Nanobody design against a Streptococcus DUF4176 domain-containing protein

Target, the DUF4176 domain-containing protein: MKQQLPIGSVVMVKGSSQPLMIVSQFPVTTLDGQTGYFDFGAVILPSGLTGKELIFFNKEDIERLVFVGYVDVTFQDLLQRYDELIADIPYPRLTVPERAGAADEA

Starting nanobody, numbered sequentially along the chain: QVQLVESGGGLVQAGGSLRLSCAASGNLFNAADMGWYRQTPGSQRELVATINLRDPDWAGNTNYVDSVKGRFTISGDNAKNTVYLQMSSLKPEDTAVYYCNLLKYSSKYGGYRLYWGQGTQVTVSS

Computed backbone of the complex, before any changes:
């Protein structure tokens, strides 16, 4: 996946059979003491937003696009200005490791 | 499932101390990044301190925002699956709702999974 996706898009991430719905663009968090961003924050379907939980990942982590979310002129403007918007983020981009962690949640 | 439970908030006079606790359930305590954030009405949630629990010797894996360095200390207790924020020399400006969070890689969903606690109110009176 090489382009930003609109809010409401449903994707399958590499190595997982669980569908995720994108609800956040460029979420900022702290990982290993470094503040940075991911391309997307998503909720787990079918339950959606439960108030306490998001999944962070990047465009390259997406294996398959299941459903394209809401596309309008404001989203198209975001795509045209993507490089400018990314350059204005004062944090580095964080990445998801290709190898699955052995100590992740049960 | 995973739950984060904060405790230890309350009313304290300026110059006083409080210790906040964040207890994590399940297998998520080890190999996680945990942090404390705070929020005042009308503002965004801001970082206070982080601790990286991926290395069992986490003592060197803490970070603080400049405004709390020397006054606040983040630490972990592996036996209790708990992260603490020791707050000393409290100022009225430290009044906020304090939230803990936890970030950990999830192979089930293929990304980093973020959890937030419910928050605990800290009120510092002058």
């Amino acid at each position: 996946m090489k382009q930003q996706l609109p809010i409401g898009s449903v994707v399958m991430v590499k190595g997982s059979s669980q569908p995720l719905m994108i609800v956040s663009q460029f979420p900022v968090t702290t990982l290993d003491g470094q503040t940075g961003y991911f391309d997307f924050g998503a909720v787990i379907l079918p339950s959606g937003l439960t108030g306490k939980e998001l999944i962070f990942f990047n465009k390259e982590d997406i294996e398959r696009l299941v459903f394209v979310g809401y596309v309008d002129v404001t989203f198209q403007d975001l795509l045209q200005r993507y490089d400018e918007l990314i350059a204005d983020i004062p944090y580095p981009r964080l990445t998801v490791p290709e190898r699955a962690g052995a100590a992740d949640e049960a | 499932q995973v739950q984060l439970v904060e405790s230890g908030g309350g009313l304290v006079q300026a110059g006083g101390s409080l210790r906040l606790s964040c207890a994590a359930s399940g297998n998520l305590f080890n190999a996680a990044d945990m942090g404390w954030y705070r929020q005042t009405p009308g503002s965004q949630r801001e970082l206070v301190a982080t601790i990286n629990l991926r290395d069992p010797d986490w003592a060197g894996n803490t970070n603080y925002v400049d405004s709390v360095k020397g006054r606040f200390t983040i630490s972990g207790d592996n036996a209790k699956n708990t992260v603490y924020l020791q707050m000393s020399s409290l100022k009225p400006e430290d009044t906020a709702v304090y939230y803990c969070n936890l970030l950990k890689y999830s192979s089930k969903y293929g990304g980093y999974r973020l959890y937030w606690g419910q928050g605990t109110q800290v009120t510092v009176s002058s």

All structures and binding outcomes here are computer predictions, not measurements.

1. Q: What does K108R+Y109L+Y112P do in the binder's CDR3? A: The variant is expected to be a much weaker binder than the starting template. P112 keeps the backbone hydrogen bond to target F56 but loses the tyrosine's contact with target V96 and P97. L109 no longer reaches target Q18, and R108 trades a backbone hydrogen bond to target S16 for contact with E105. Losing the aromatic rings may matter, though no mutation is isolated.

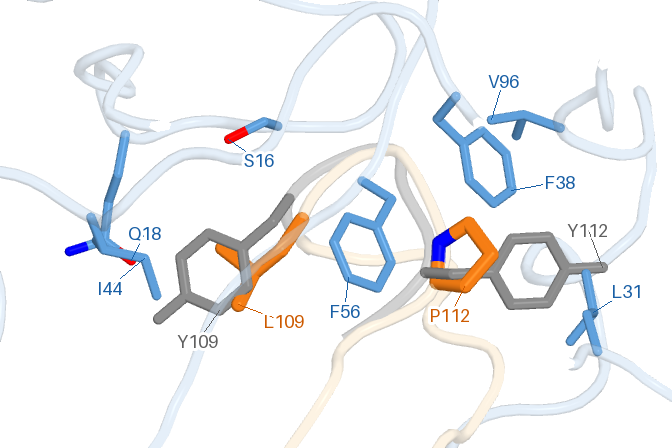
Y112P and Y109L near target Q18, L31, F38, I44, F56 and V96, with old side chains gray, new ones orange and target residues blue. The close-ups each come from a single predicted structure, whose polar contacts are dashed; a bond that most other predictions lack is treated as absent in the text.

2. Q: How does D33A+S106G+Y109F, spanning CDR1 and CDR3, fare? A: It is computed to be highly unfavorable. In the template, binder D33 hydrogen-bonds to the backbone of target D32, Y109 lies against target Q18, I44 and I55, and S106 only grazes target E105. All three mutations remove polar groups, but the variant cannot be placed reliably on the target, so the cause stays open.

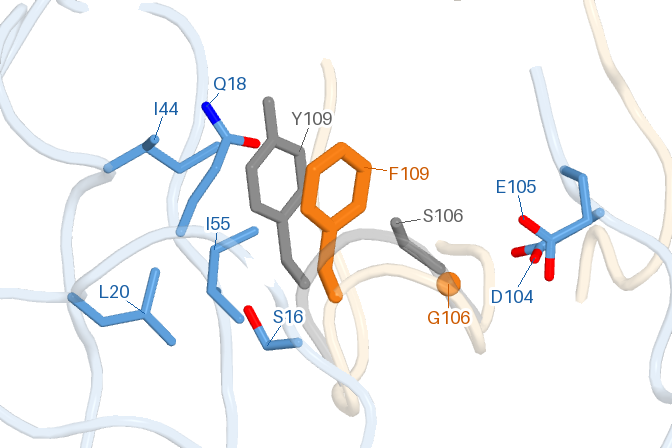
Y109F and S106G with target S16, Q18, I44, I55, D104 and E105.

3. Q: What comes of T50S in CDR2? A: A stronger binder is expected, and it becomes the template. Serine touches target T30 as threonine did. Nearby, binder D33 gains hydrogen bonds to target T30 and the G33 backbone and escapes the like charge of target D32, although binder N52 loses its bond to that aspartate. Removing a methyl group may let this target loop settle differently.

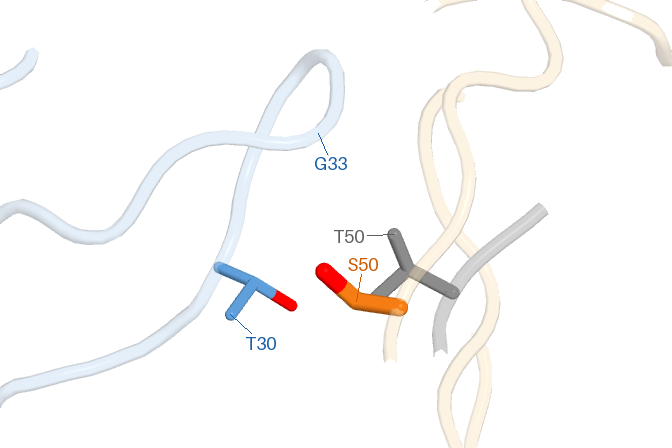
T50S beside target T30 and G33.

4. Q: What about S107H+R113Y+Y115I in CDR3? A: This set is computed to be favorable and is carried forward. Where serine made only glancing contact, H107 rests against target A100 and hydrogen-bonds to E105. Y113 replaces arginine's salt bridges to target E53 and E105 with a hydrogen bond and packing at E53, still covering I55. I115 keeps contact with target E53, while binder D33 loses its recently gained bonds. The salt bridges appear dispensable, but credit belongs to the whole set.

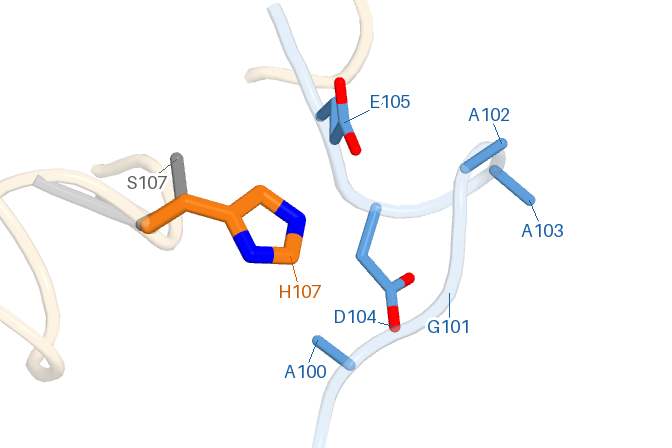
S107H alongside target A100 through E105.

5. Q: Does N52S in CDR2 make a difference? A: Predicted binding is essentially unchanged, so the template stays. Serine hydrogen-bonds to target D32 just as asparagine does, suggesting that either small, neutral donor suits this acidic neighbor.

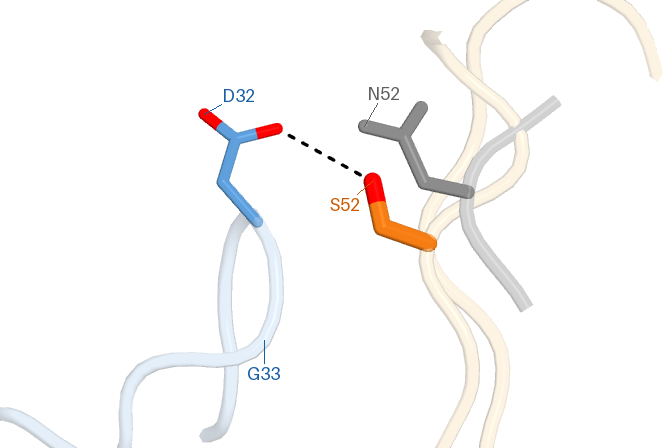
N52S beside target D32 and G33.

6. Q: What is the effect of L114G in CDR3? A: The variant is expected to be a weaker binder. Glycine retains the backbone hydrogen bond to target L54 but gives up leucine's packing against target L54 and F56. Backbone pairing alone seems insufficient without a side chain covering these hydrophobic residues.

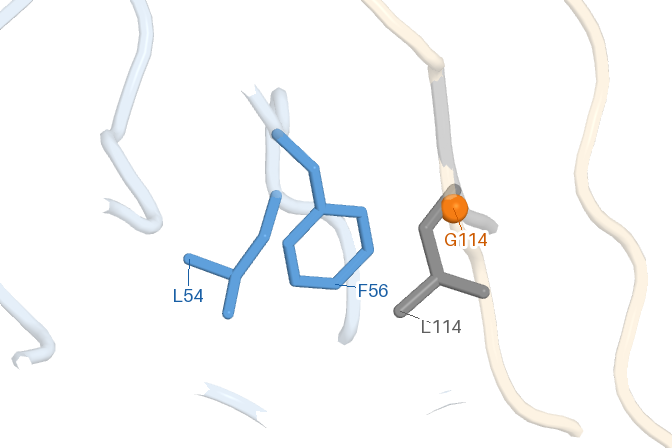
L114G with target L54 and F56.

7. Q: And G111N, in the same loop? A: This mutation is computed to be strongly unfavorable, and the model finds no dependable binding position. Binder G111 only brushes target I55, F56 and V96, so its existing contacts explain little. There may be no room for a side chain, or the loop may need a backbone shape that glycine adopts most easily.

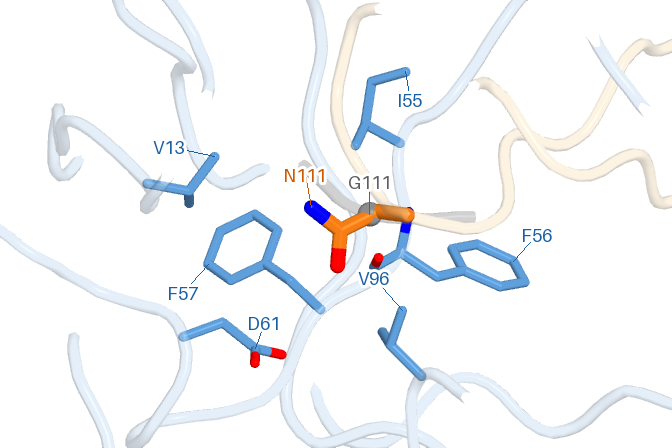
G111N among target V13, I55, F56, F57, D61 and V96.

8. Q: How does G110S+Y113R+I115V in CDR3 compare with the template? A: A far weaker binder is expected. S110 adds a hydrogen bond to the backbone of target K14, where glycine hardly touched. However, R113 keeps only the contact with target I55, without recovering its earlier salt bridges, and V115 also lets go of target E53. That lost coverage or a less flexible loop could be responsible.

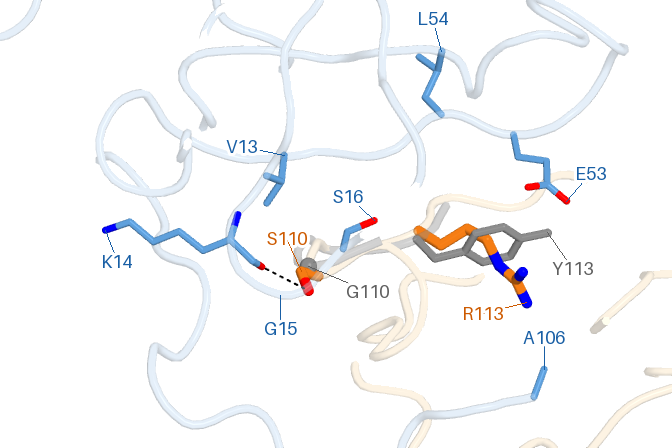
Y113R and G110S with target V13, K14, S16, E53 and L54.

9. Q: What happens with Y113L in CDR3? A: It is computed to be about neutral, and tyrosine is retained. Leucine loses the hydrogen bond to target E53 but still lies against E53 and I55. Covering these residues probably matters more than the polar bond.

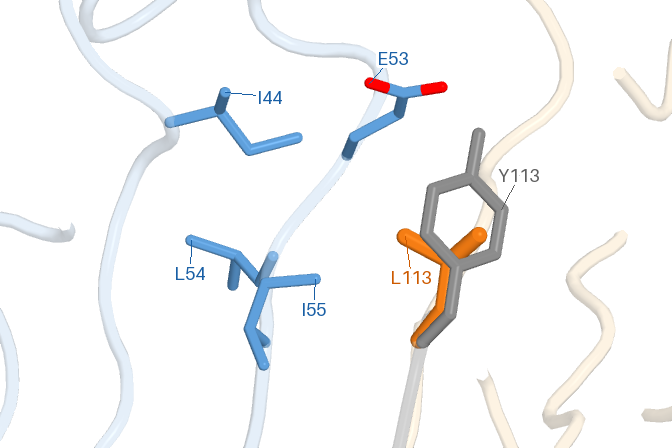
Y113L with target I44, E53, L54 and I55.

10. Q: What does N52S+R54K+Y112W, across CDR2 and CDR3, yield? A: The variant is expected to be a stronger binder and takes over as the template. W112 keeps tyrosine's contacts with target L31, F38, V96 and P97 and the backbone bond to F56, while its indole donates a new hydrogen bond to the target T95 backbone. K54 preserves the salt bridge to target D32 and adds packing there, and S52 now touches D32 without a hydrogen bond. Binder framework residues L47 and N63 also reach target T30 and T35, respectively. Since N52S alone was neutral, the gain probably involves W112, K54 or both.

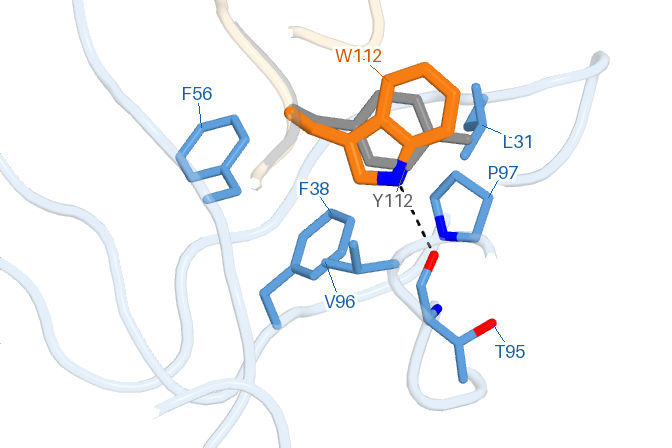
Y112W among target L31, F38, F56, T95, V96 and P97.

11. Q: What follows from N27R+D33E in CDR1 together with K104D in CDR3? A: The combination is computed to be very unfavorable. The longer E33 loses aspartate's hydrogen bond to target T30, though it gains one to the G33 backbone. Binder position 27 stays at the fringe, near target A106, and position 104 has no lasting target contact either way. These modest shifts hardly explain the drop; the charge reversal might disturb CDR3 itself.

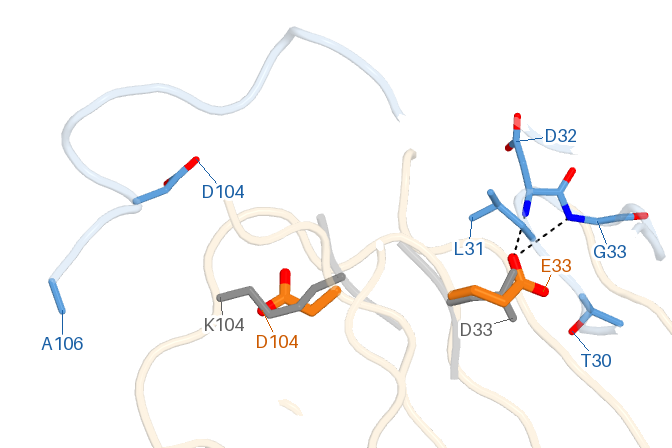
D33E and K104D with target T30, L31, D32, G33 and D104.

12. Q: How about F29M+D33T in CDR1 with L103A in CDR3? A: The expectation is a much weaker binder. M29 loses phenylalanine's contact with target D104, and T33 no longer engages target T30. A103 scarcely reaches target L31, whereas leucine lay against both L31 and F56. Exposing that hydrophobic patch is a plausible cost, inseparable here from the CDR1 losses.

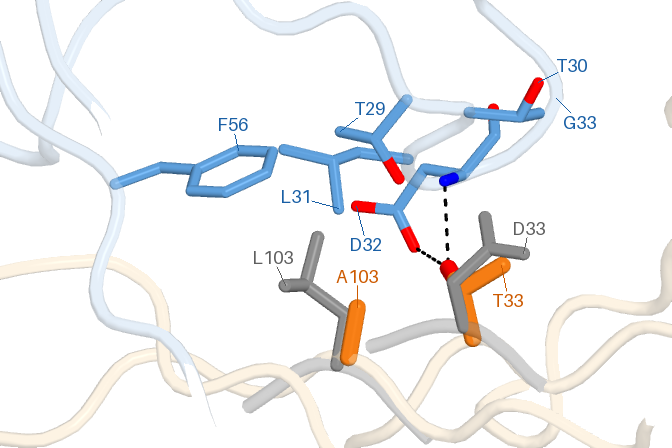
D33T and L103A with target T30, L31, D32 and F56.

13. Q: Where does H107Y+Y109F+L114A in CDR3 lead? A: It is computed to be sharply unfavorable, with no trustworthy bound structure. In this template, binder H107 only skims the target. F109 removes a hydroxyl from the ring that meets target Q18, I44 and I55, and A114 shortens the side chain covering target L54 and F56. The latter echoes L114G, but any of the three may contribute.

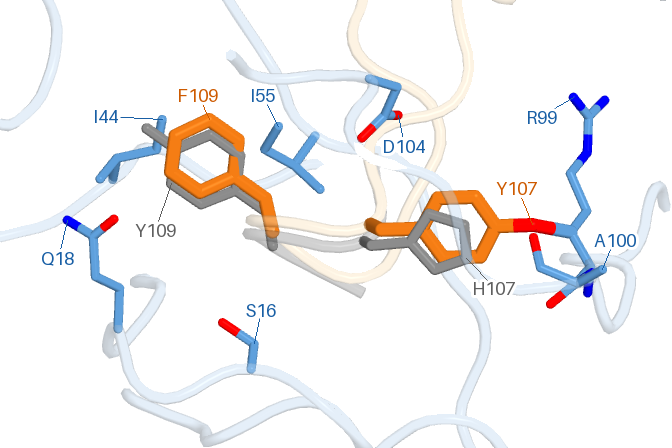
H107Y and Y109F with target S16, Q18, I44, I55, A100 and D104.

14. Q: What does L114E do in CDR3? A: This variant is expected to be a weaker binder. Glutamate keeps the backbone bond to target L54 and contact with F56, and adds a hydrogen bond to target T29, but loses packing on L54. The new bond apparently cannot repay replacing leucine with a charge beside hydrophobic residues.

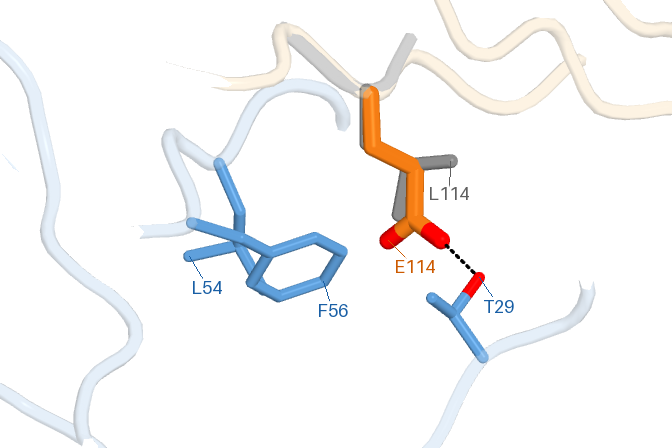
L114E with target T29, L54 and F56.

15. Q: What is the result of S52D in CDR2 with L114V+I115L in CDR3? A: Together they are computed to be highly unfavorable. D52 puts a negative charge next to target D32, and L115 shifts from target E53 to K52. V114 keeps leucine's partners, although binder L103 loses contact with target F56. Charge repulsion is a likely contributor, but is not tested alone.

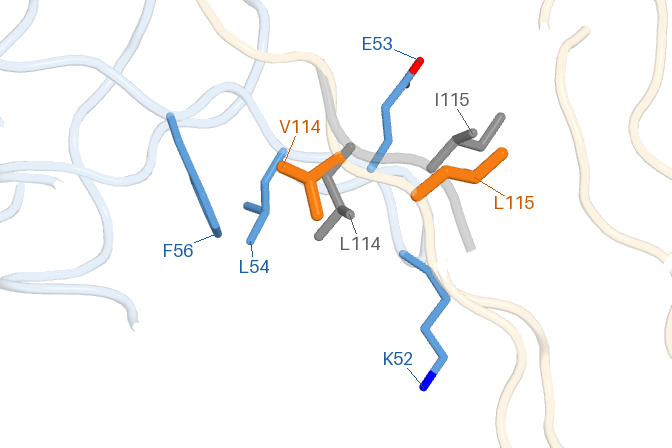
L114V and I115L with target K52, E53, L54 and F56.

16. Q: How does CDR3 respond to K104P+Y109V+L114E? A: A far weaker binder is expected, and its placement is too uncertain to assign contacts. L114E was already unfavorable alone. V109 removes the ring that spanned target Q18, I44 and I55, and P104, at a position without stable target contact, could distort the loop.

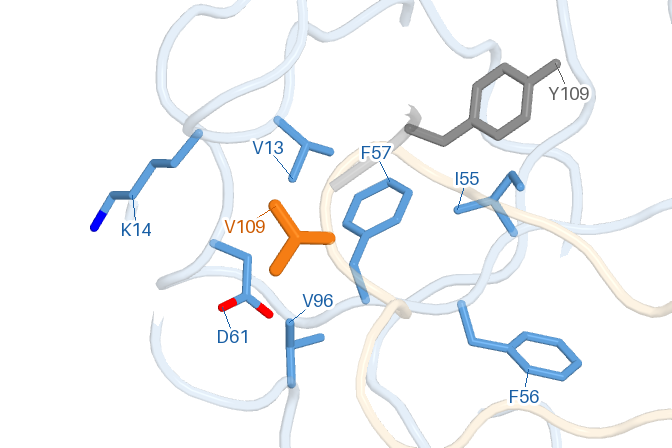
Y109V laid onto the template's pose, with target V13, K14, I55, F56 and V96.

17. Q: What does S52F do in CDR2? A: It is computed to be strongly unfavorable. Phenylalanine still touches target D32, but binder K54 loses its salt bridge and packing there, and binder S50 loses contact with target T30. The bulky ring seems to push CDR2 away from a loop that accepts serine or asparagine.

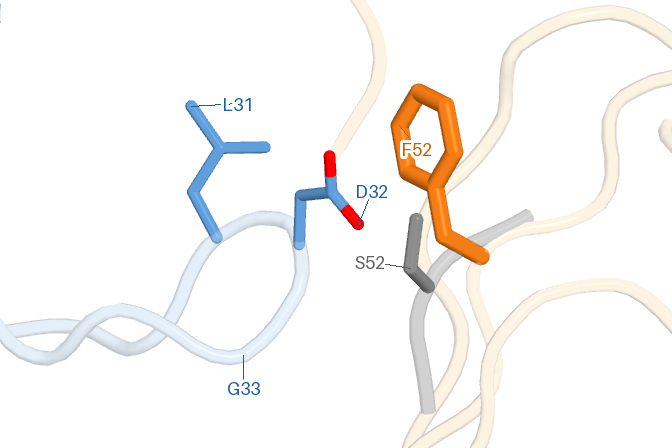
S52F beside target L31, D32 and G33.

The best design overall is variant 10, carrying T50S+N52S+R54K+S107H+Y112W+R113Y+Y115I. It has a confidently modelled interface and is expected to be a much stronger binder than the start.

Final nanobody: QVQLVESGGGLVQAGGSLRLSCAASGNLFNAADMGWYRQTPGSQRELVASISLKDPDWAGNTNYVDSVKGRFTISGDNAKNTVYLQMSSLKPEDTAVYYCNLLKYSHKYGGWYLIWGQGTQVTVSS

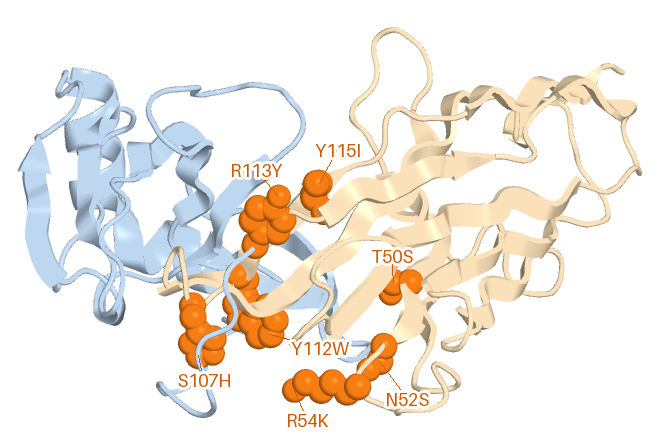
The whole final complex, with the target pale blue, the binder pale orange and side chains that differ from the start as orange spheres.

For this target, the predictions favor a CDR3 that pairs its backbone, through binder positions 112, 114 and framework 116, with target F56, L54 and K52, then covers the surrounding hydrophobic surface. That means leucine at binder 114, tyrosine or leucine at 113, and glycine at 111. The best design also has a large aromatic at 112 against target L31, F38, V96 and P97, tyrosine at 109 and leucine at 103, although these were only changed in combinations.

At target T30 to G33, the predictions favor serine at binder 50, a small neutral polar residue at 52, and a positive side chain at 54 to meet target D32. Aspartate at binder 33 is worth keeping, again on evidence from combinations only. They disfavor bulk and probably negative charge at 52, asparagine at 111, and stripping or charging the side chain at 114, even in exchange for a new hydrogen bond.